The starting design was an antibody Fv directed at a bacterial protein with a small heat shock protein (SHSP) domain, and it had no reliably placed position on that target. All structures and outcomes described here were computed, by predicting each complex and assessing its interface, and none was measured.

The target had the sequence: MEEQVRRGFDALLEAHKTSASFRPAADLYETTQGLVLRLELAGMAPGDVSLTLTGRELVVRGRRRPPPPEGIRRFVHLEMAFGMFERSFSLPIPIDPQGVEACYLDGILEVHLPRKTPQTRTIPVNASPAGE

The starting design was: VH: EVQLVQSGAEVKKPGSSVKVSCKASGGTSRYVAFSWVRQAPGQGLEWMGGITSYNGATNYAQKFQGRVTITADESTSTAYMELSSLRSEDTAVYYCARLDLLKDGGPSWGQGTLVTVSS VL: NFMLTQPHSVSESPGKTVTISCTRSSGSVENAGAYWYQQRPGSAPTTVIYRSTKRPSGVPDRFSGSIDSSSNSASLTISGLKTEDEADYYCQSYEVISSIRVFGGGTKLTVL

Predicted starting complex, target first:
């Protein structure tokens, strides 16, 4: 009986995942320093999200986990989306990937993407490629 | 050019708490991140945690989770680090570092605050 | 989390060049970048390299930083060594999303 109930629960979760895809809402805007990305990611840990910047394309991937099944007797109402997500953004300006800073508060992931700035015309002597 | 001035040295008993302040002057940006870094005698730098001042978002090293609280007062450009349940191993110099998120640049460092934990 | 490995000490003569390595155990140092801090005895750290290759205002151009993606390492190179360069040097990197930061163990530079 308990194993049969668990199988029914797992099947319901799978049906919900198929019908309720997770696509977090996002805003991308430009500031004087660069770009800011904001994503609605309530109930997520930082380890559940990753960023990839390739040229002018920013890809955000992650997973929002469903509630653990222990102790759940039935779902009375089930609307929250969970599972894997991926959002891609075309960036209108070049970004320095090594200056990216993120913070997460109140269910909002905020990512600061600094504008790539030109260096001075002084040519540094780099020991790795040039030596001396 | 931003200067960071930290509160003075403290001597504390085991089991007590310490709160160190770090006041930034010469900068007007609200968009800053503060980090707290400590250095025990003869040891290297150890990151404790940080805060993004404009929204209060914090992050902490696992080692200090539950014992450290980092706050910021935007109106006074001051960050605070409070470490509770002090042990003799917490004797260290505590540094703050500040990064301006709106400028191309590296972090600025405070002068350090010696906290000594002894009975 | 990841670790950053630095040599414990390096030494070199005045006028020569030294390179201090910083190897990241997991996650790409090229993607996250690296920072370098100088700490003279009894003093607070100061930033000498940020975002792997950039110098703050006031840092001499004989300090330079680089990344080697194949070894997942960052390097600080100091050319034209001066006795005033004698200090401890720390590298730092981070996890972008979590904002967790990690320091290397530090390298004592001796100028003979």
């Amino acid at each position: 009986m308990e194993e049969q109930v668990r199988r029914g629960f797992d099947a319901l979760l799978e049906a919900h995942k198929t019908s309720a895809s997770f696509r977090p809402a996002a805003d991308l805007y430009e500031t004087t320093q660069g770009l800011v990305l904001r994503l609605e990611l309530a109930g997520m840990a930082p380890g559940d999200v990753s960023l990839t910047l390739t040229g002018r394309e920013l890809v955000v991937r992650g997973r929002r986990r469903p509630p653990p099944p222990e102790g759940i007797r039935r779902f009375v109402h089930l609307e929250m989306a969970f599972g894997m997500f991926e959002r891609s953004f075309s960036l209108p300006i070049p970004i320095d990937p090594q200056g990216v800073e993120a913070c997460y508060l109140d269910g909002i992931l905020e990512v600061h993407l600094p504008r790539k700035t030109p260096q001075t015309r002084t040519i540094p002597v780099n020991a790795s490629p040039a030596g001396e | 050019e931003v200067q960071l001035v930290q509160s003075g040295a403290e001597v504390k008993k085991p089991g007590s708490s310490v709160k160190v302040s770090c006041k930034a002057s010469g900068g007007t940006s609200r968009y800053v991140a503060f980090s707290w870094v400590r250095q025990a005698p003869g040891q290297g730098l150890e990151w404790m945690g940080g805060i993004t001042s404009y929204n209060g978002a914090t992050n902490y090293a696992q080692k200090f989770q539950g014992r450290v609280t980092i706050t910021a007062d935007e109106s006074t450009s001051t960050a605070y680090m409070e470490l509770s349940s002090l042990r003799s191993e917490d004797t260290a110099v505590y540094y703050c570092a500040r990064l301006d998120l709106l400028k191309d640049g590296g972090p600025s460092w405070g002068q350090g605050t010696l906290v000594t934990v002894s009975s | 989390n990841f670790m950053l490995t630095q040599p414990h000490s390096v030494s070199e003569s005045p006028g020569k060049t030294v390179t201090i390595s910083c190897t990241r155990s997991s996650g790409s140092v090229e993607n996250a970048g690296a920072y370098w801090y100088q700490q003279r005895p009894g003093s607070a750290p100061t930033t000498v390299i940020y975002r792997s290759t950039k110098r703050p205002s006031g840092v001499p151009d004989r300090f330079s930083g680089s990344i080697d993606s194949s070894s997942n390492s960052a390097s600080l190179t100091i050319s034209g060594l001066k006795t005033e360069d004698e200090a401890d040097y720390y590298c730092q990197s981070y996890e972008v999303i979590s904002s967790i930061r990690v320091f290397g163990g530090g390298t004592k530079l001796t100028v003979l």

Residues were numbered sequentially along each chain, without an antibody numbering scheme.

## Trial 1: Two loop glycines

Heavy-chain Gly56Arg in CDR-H2, together with light-chain Gly33Asp in CDR-L1, weakened the modelled interaction. Both swaps put a charge where there had been no side chain, but neither design settled on the target clearly enough for contacts to explain the result.

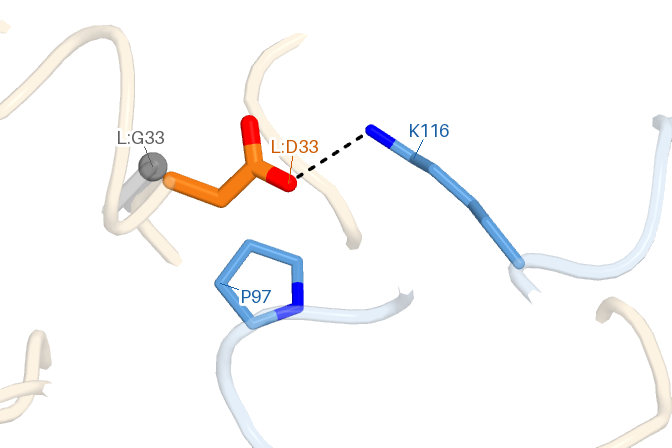
Light-chain Gly33Asp in the superimposed designs, with the old residue in gray, the new one in orange, and target Pro97 and Lys116 in blue. Here and below, any dashes link polar atoms that lie close in one sampled model; some don't hold up in repeat predictions, and the text doesn't count them.

## Trial 2: A leucine in CDR-H3

With heavy-chain Leu101Ser, the modelled interaction was weaker than in the starting design. A small hydroxyl-bearing side chain replaced a hydrophobic one, but the placement stayed uncertain, so no particular contact could be blamed.

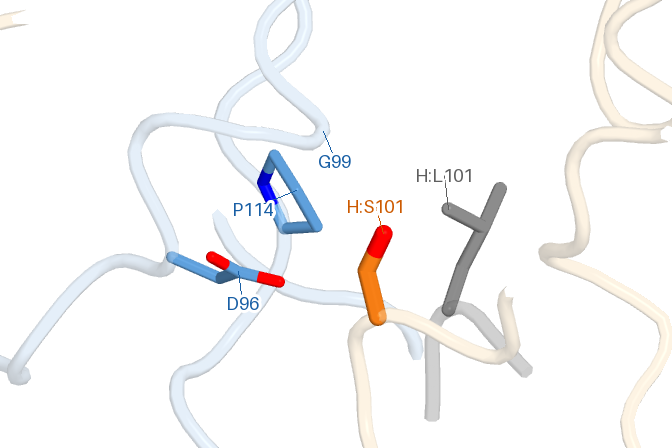
Heavy-chain Leu101Ser in the superimposed designs, beside target Asp96, Gly99 and Pro114.

## Trial 3: Two hydroxyl side chains

Pairing heavy-chain Thr52Leu in CDR-H2 with light-chain Ser99Asp in CDR-L3 gave a weaker modelled interaction. One swap added hydrophobic bulk and the other a negative charge. Their effects could not be separated, and there was no dependable interface to inspect.

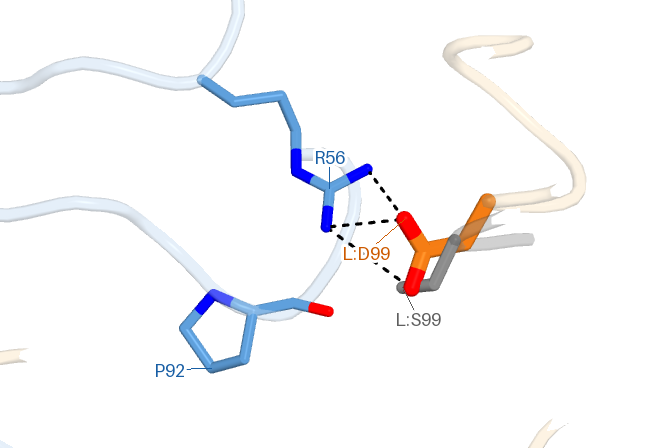
Light-chain Ser99Asp in the superimposed designs, with target Arg56 and Pro92.

## Trial 4: A positive charge in CDR-L3

Light-chain Ser99Arg made the modelled interaction weaker, leaving the starting sequence as the best design so far. The Fv still lacked a well-defined position, so the result revealed little about the surroundings of this serine.

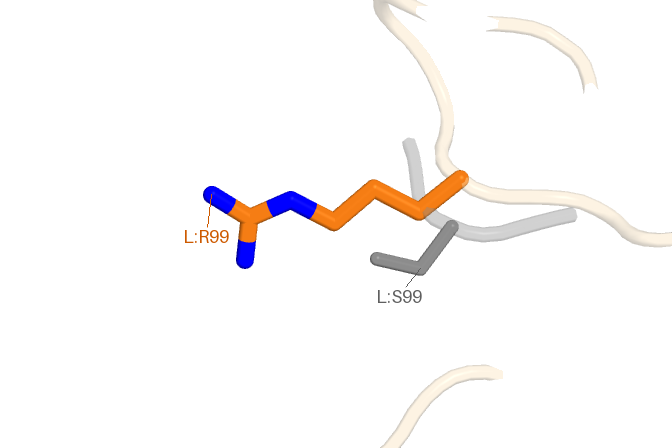
Light-chain Ser99Arg in the superimposed designs, with no target residue near enough to draw.

## Trial 5: A methyl group in CDR-L1

Light-chain Gly33Ala made the modelled interaction far stronger and was carried forward. The Fv now took up a well-defined position, with the new alanine resting against target Gln98. Alanine adds only a methyl group, but it also restricts a backbone that glycine leaves flexible. The large gain may therefore have reflected both a snug contact and a steadier loop.

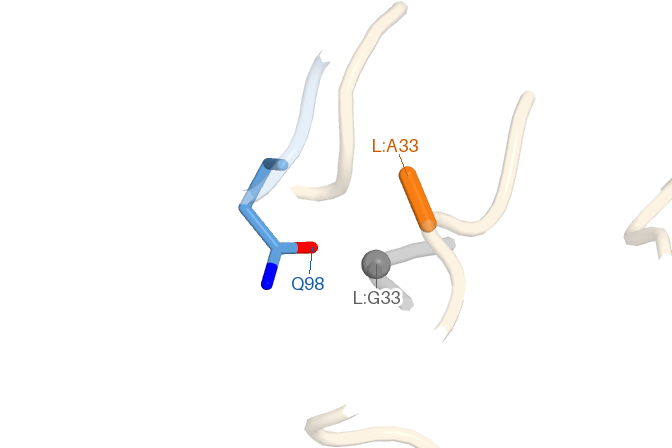
Light-chain Gly33Ala beside target Gln98.

## Trial 6: A tyrosine in CDR-H2

Heavy-chain Tyr54Arg strengthened the modelled interaction, and this variant became the best design so far. The tyrosine had lain against target Glu110 and hydrogen-bonded to both Glu110 and His112, whereas the arginine made no consistent contact. Heavy-chain Asn55 also lost its hydrogen bond to target Glu110, and light-chain Val96 its contact with target Glu101, while heavy-chain Asp104 came to rest against target Thr117. These changes, mostly losses, did not explain the improvement.

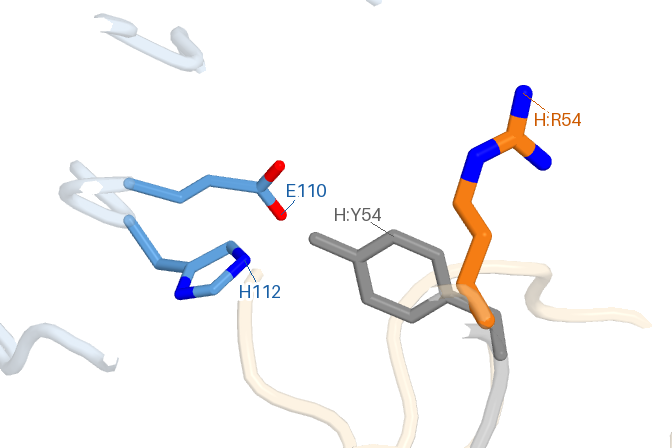
Heavy-chain Tyr54Arg with target Glu110 and His112.

## Trial 7: Neighbours in CDR-L2

After light-chain Arg51Asn and Ser52Ala, the modelled interaction was far weaker. Light-chain Arg51 had formed a salt bridge with target Asp96 and lain against target Gln98, Gly99 and Pro114, while the neighbouring serine had hydrogen-bonded to Gln98. The variant could no longer be placed reliably. Asparagine lacks the charge and reach of arginine, and alanine has no hydroxyl, so either swap could have removed an anchor.

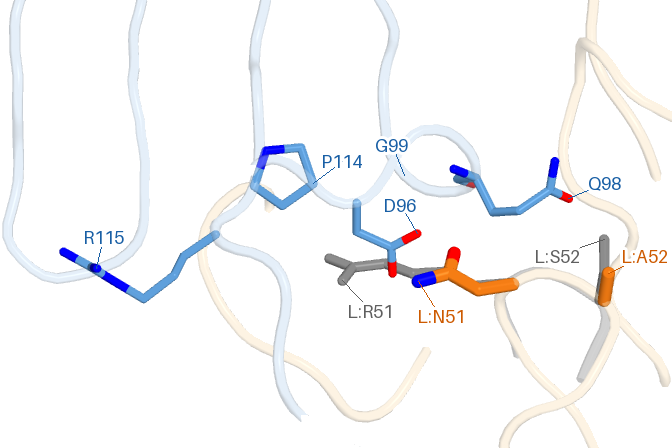
Light-chain Arg51Asn and Ser52Ala in the superimposed designs, with target Asp96, Gln98, Gly99, Pro114 and Arg115.

## Trial 8: Charges in CDR-H3 and CDR-L3

Heavy-chain Lys103Gln combined with light-chain Ser98Asp greatly weakened the modelled interaction. The glutamine lay against target Gln33, as the lysine had. The serine, however, had sat closely against target Pro46, and the aspartate only grazed Pro46 and Ala102. A carboxylate is costly to strip of water beside such nonpolar residues, which made the light-chain swap the likelier cause, although it was not tested alone.

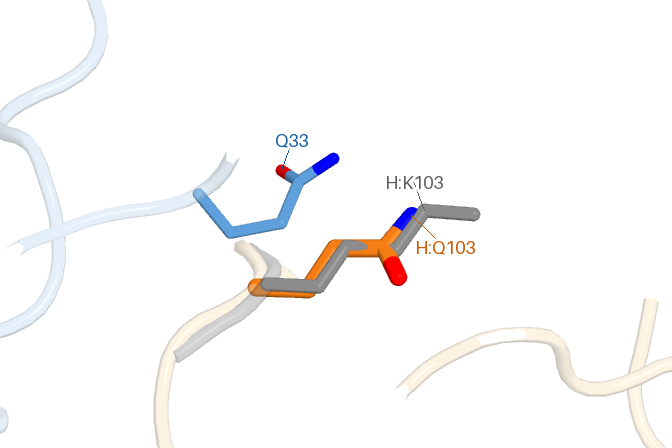
Heavy-chain Lys103Gln beside target Gln33.

## Trial 9: A larger side chain in CDR-L1

Light-chain Ala33Leu left the modelled interaction much weaker than in the best design so far. Alanine had fitted against target Gln98, but with leucine the Fv lost its defined position. Since glycine had also fared far worse than alanine, this site appeared to reward a small side chain while leaving too little room for a branched one.

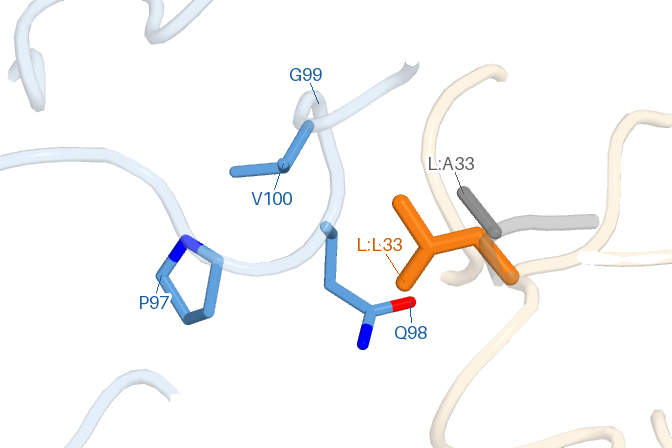
Light-chain Ala33Leu in the superimposed designs, with target Pro97, Gln98, Gly99 and Val100.

## Trial 10: An arginine in CDR-L3

With light-chain Arg101Asn, the modelled interaction weakened sharply. The arginine had made a salt bridge with Glu101 on a target strand, and the variant had no trustworthy placement. A short, neutral amide could not supply that charge pairing, which suggested that the bridge helped to hold the Fv in position.

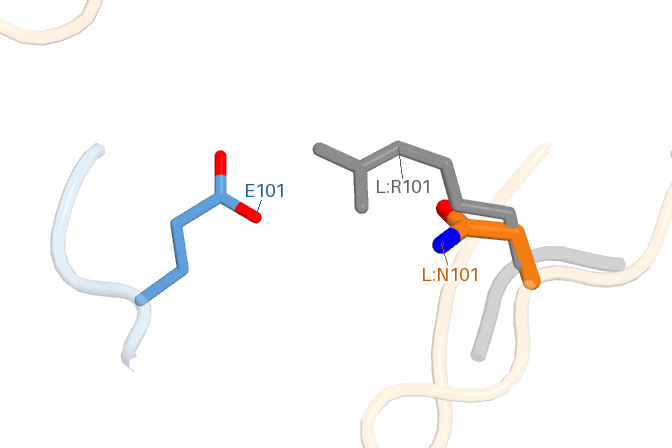
Light-chain Arg101Asn in the superimposed designs, near target Glu101.

## Trial 11: A charge reversal in CDR-H3

Heavy-chain Lys103Asp left the modelled interaction essentially unchanged and was not kept. Aspartate rested against target Gln33 just as lysine had. Elsewhere, heavy-chain Tyr31 gained a contact with target Thr31, and heavy-chain Asp104 no longer sat close to the like charge of target Asp96. Lysine, glutamine and aspartate had now all maintained the Gln33 contact, so charge seemed unimportant here. This added to the suspicion that light-chain Ser98Asp had caused the loss in trial 8.

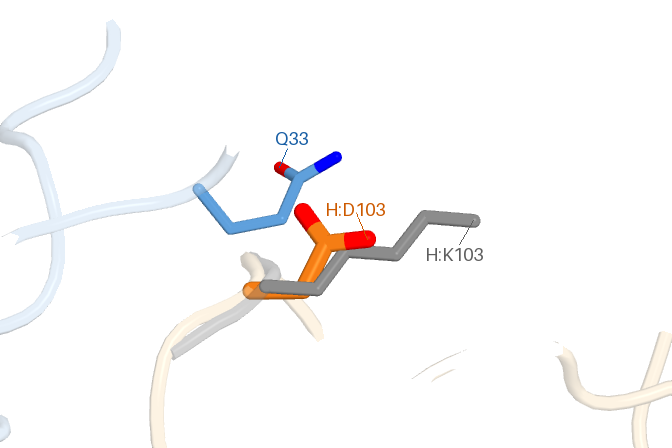
Heavy-chain Lys103Asp beside target Gln33.

## Trial 12: An amide in CDR-L2

Light-chain Ser52Asn produced a far weaker modelled interaction. Asparagine still touched target Gln98 but did not reproduce the serine's hydrogen bond, and the backbone hydrogen bond between light-chain Glu30 and Gln98 disappeared too. A new contact between heavy-chain Tyr31 and target Thr31 did not compensate. Polarity alone was apparently insufficient, and the longer side chain probably disturbed the geometry of both bonds.

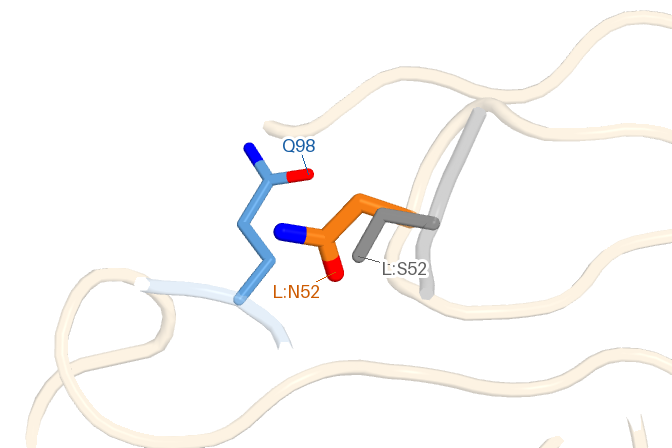
Light-chain Ser52Asn with target Gln98.

## Trial 13: Swaps in CDR-H2 and CDR-L1

When heavy-chain Thr52Ile accompanied light-chain Ala33Gly, the modelled interaction became much weaker. Isoleucine kept the threonine's contact with target Cys103, but glycine scarcely reached target Gln98. Heavy-chain Tyr31 gained a hydrogen bond to target His112 while losing contact with target Val36, and heavy-chain Asn55 met target Leu105. Heavy-chain Leu101 and Leu102 both lost their packing against His112. Undoing the favourable swap of trial 5 plausibly accounted for much of the decline, though the isoleucine may have contributed.

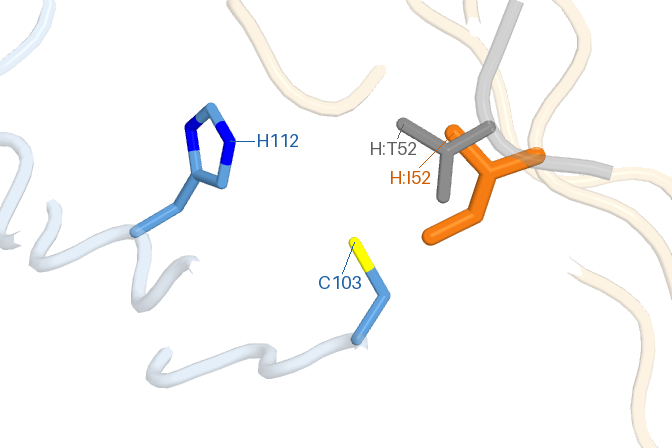
Heavy-chain Thr52Ile with target Cys103 and His112.

## Trial 14: Swaps in CDR-H1 and CDR-H2

Heavy-chain Ala33Leu and Arg54His together made the modelled interaction stronger, and both entered the best design so far. Neither old residue had held a steady contact with the target. The leucine only brushed target Glu101, whereas the histidine lay against target Glu110 and hydrogen-bonded to it. Meanwhile, light-chain Ser99 lost a hydrogen bond to the backbone of target Ala102.

Histidine's compact ring can donate a hydrogen bond to a carboxylate, and this may have helped. Yet tyrosine had also bonded to Glu110 from this position and had fared worse than arginine. That bond alone therefore could not explain the order of the variants, and neither swap could be credited separately.

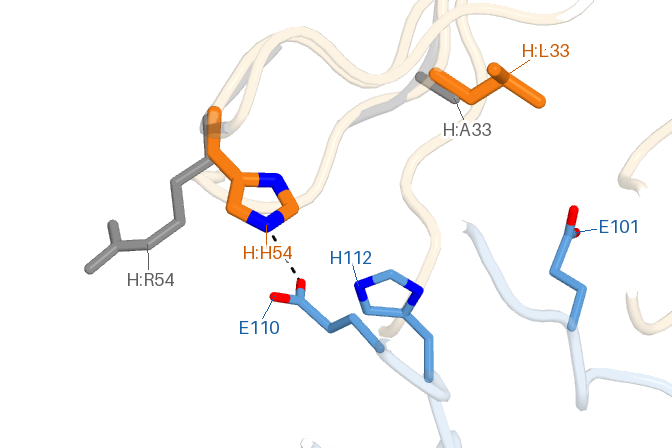
Heavy-chain Arg54His and Ala33Leu with target Glu101, Glu110 and His112.

## Trial 15: A hydrophobic side chain in CDR-L3

Light-chain Arg101Ile weakened the modelled interaction by a wide margin. The salt bridge to target Glu101 vanished, isoleucine found no lasting contact, and the Fv shifted on the target. A polar and a hydrophobic replacement had now both fared badly, pointing to a need for the positive charge and reach of arginine.

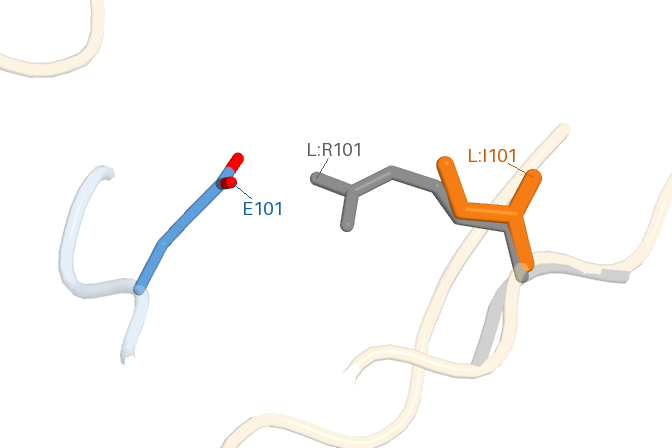
Light-chain Arg101Ile with target Glu101.

## Trial 16: An aspartate in CDR-H3

With heavy-chain Asp104Gln, the modelled interaction stayed about the same, and the swap was not retained. Aspartate had only skimmed target Gln33 and Thr117, whereas glutamine lay against Thr117 and hydrogen-bonded to it. However, light-chain Arg51 lost its salt bridge with target Asp96, so a local gain may have been cancelled by a loss on the other chain.

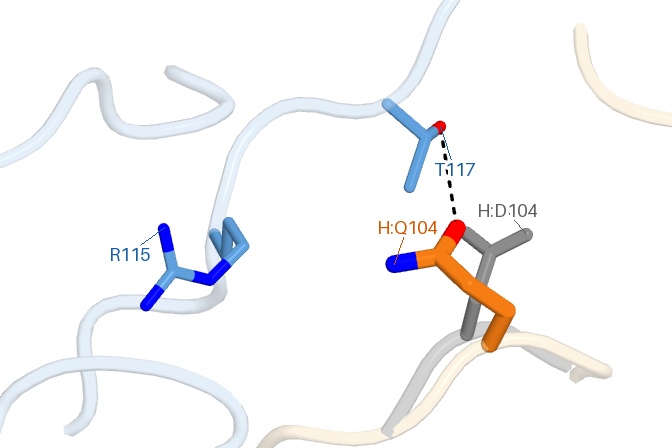
Heavy-chain Asp104Gln with target Arg115 and Thr117.

## The best design and what the target favoured

The best design overall came from trial 14. It differed from the start by light-chain Gly33Ala and heavy-chain Ala33Leu and Tyr54His. Its modelled interaction was far stronger, and its interface was predicted with confidence.

Its sequence was: VH: EVQLVQSGAEVKKPGSSVKVSCKASGGTSRYVLFSWVRQAPGQGLEWMGGITSHNGATNYAQKFQGRVTITADESTSTAYMELSSLRSEDTAVYYCARLDLLKDGGPSWGQGTLVTVSS VL: NFMLTQPHSVSESPGKTVTISCTRSSGSVENAAAYWYQQRPGSAPTTVIYRSTKRPSGVPDRFSGSIDSSSNSASLTISGLKTEDEADYYCQSYEVISSIRVFGGGTKLTVL

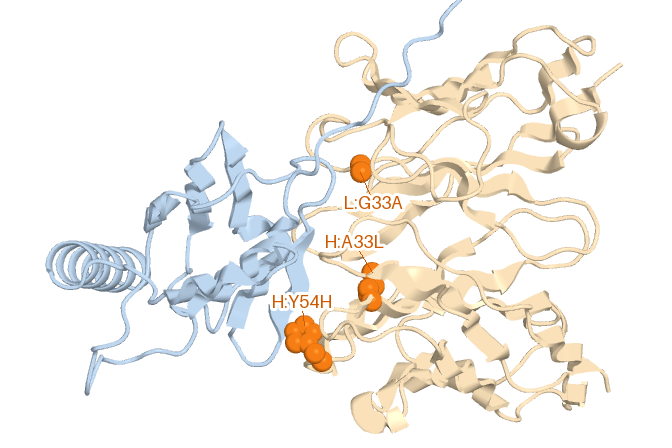
The whole final complex, with the target in pale blue, the binder in pale orange and the side chains that differ from the start as orange spheres.

The predictions favoured a light chain closely fitted to the target stretch from Asp96 to Ala102, with positive charges facing its two acidic residues. Light-chain Arg51 and Lys54 paired with target Asp96, and light-chain Arg101 with target Glu101, the pairing best supported by single swaps. Between these acids, target Gln98 called for small partners: a methyl group at light-chain position 33 and a serine hydroxyl at light-chain position 52, accompanied by the backbone hydrogen bond involving light-chain Glu30. Light-chain Tyr94 and Val96 added hydrogen bonds to the target backbone, and light-chain Ile97 covered the nonpolar target residues Pro46, Val49 and Leu51, although these three binder positions were never varied.

The heavy chain mainly supplied packing. Its Tyr31, Leu101 and Leu102 placed aromatic and aliphatic surfaces around target His112, and its small Thr52 and Ala57 met target Cys103. Heavy-chain His54, bonded to target Glu110, was favoured in combination with heavy-chain Leu33, while heavy-chain positions 103 and 104 each tolerated a change of charge.

The predictions argued against neutral replacements for light-chain Arg101, against glycine or a bulky residue at light-chain position 33, and against lengthening light-chain Ser52 or replacing it together with Arg51. Less certainly, they also disfavoured an acidic side chain at light-chain position 98, beside target Pro46.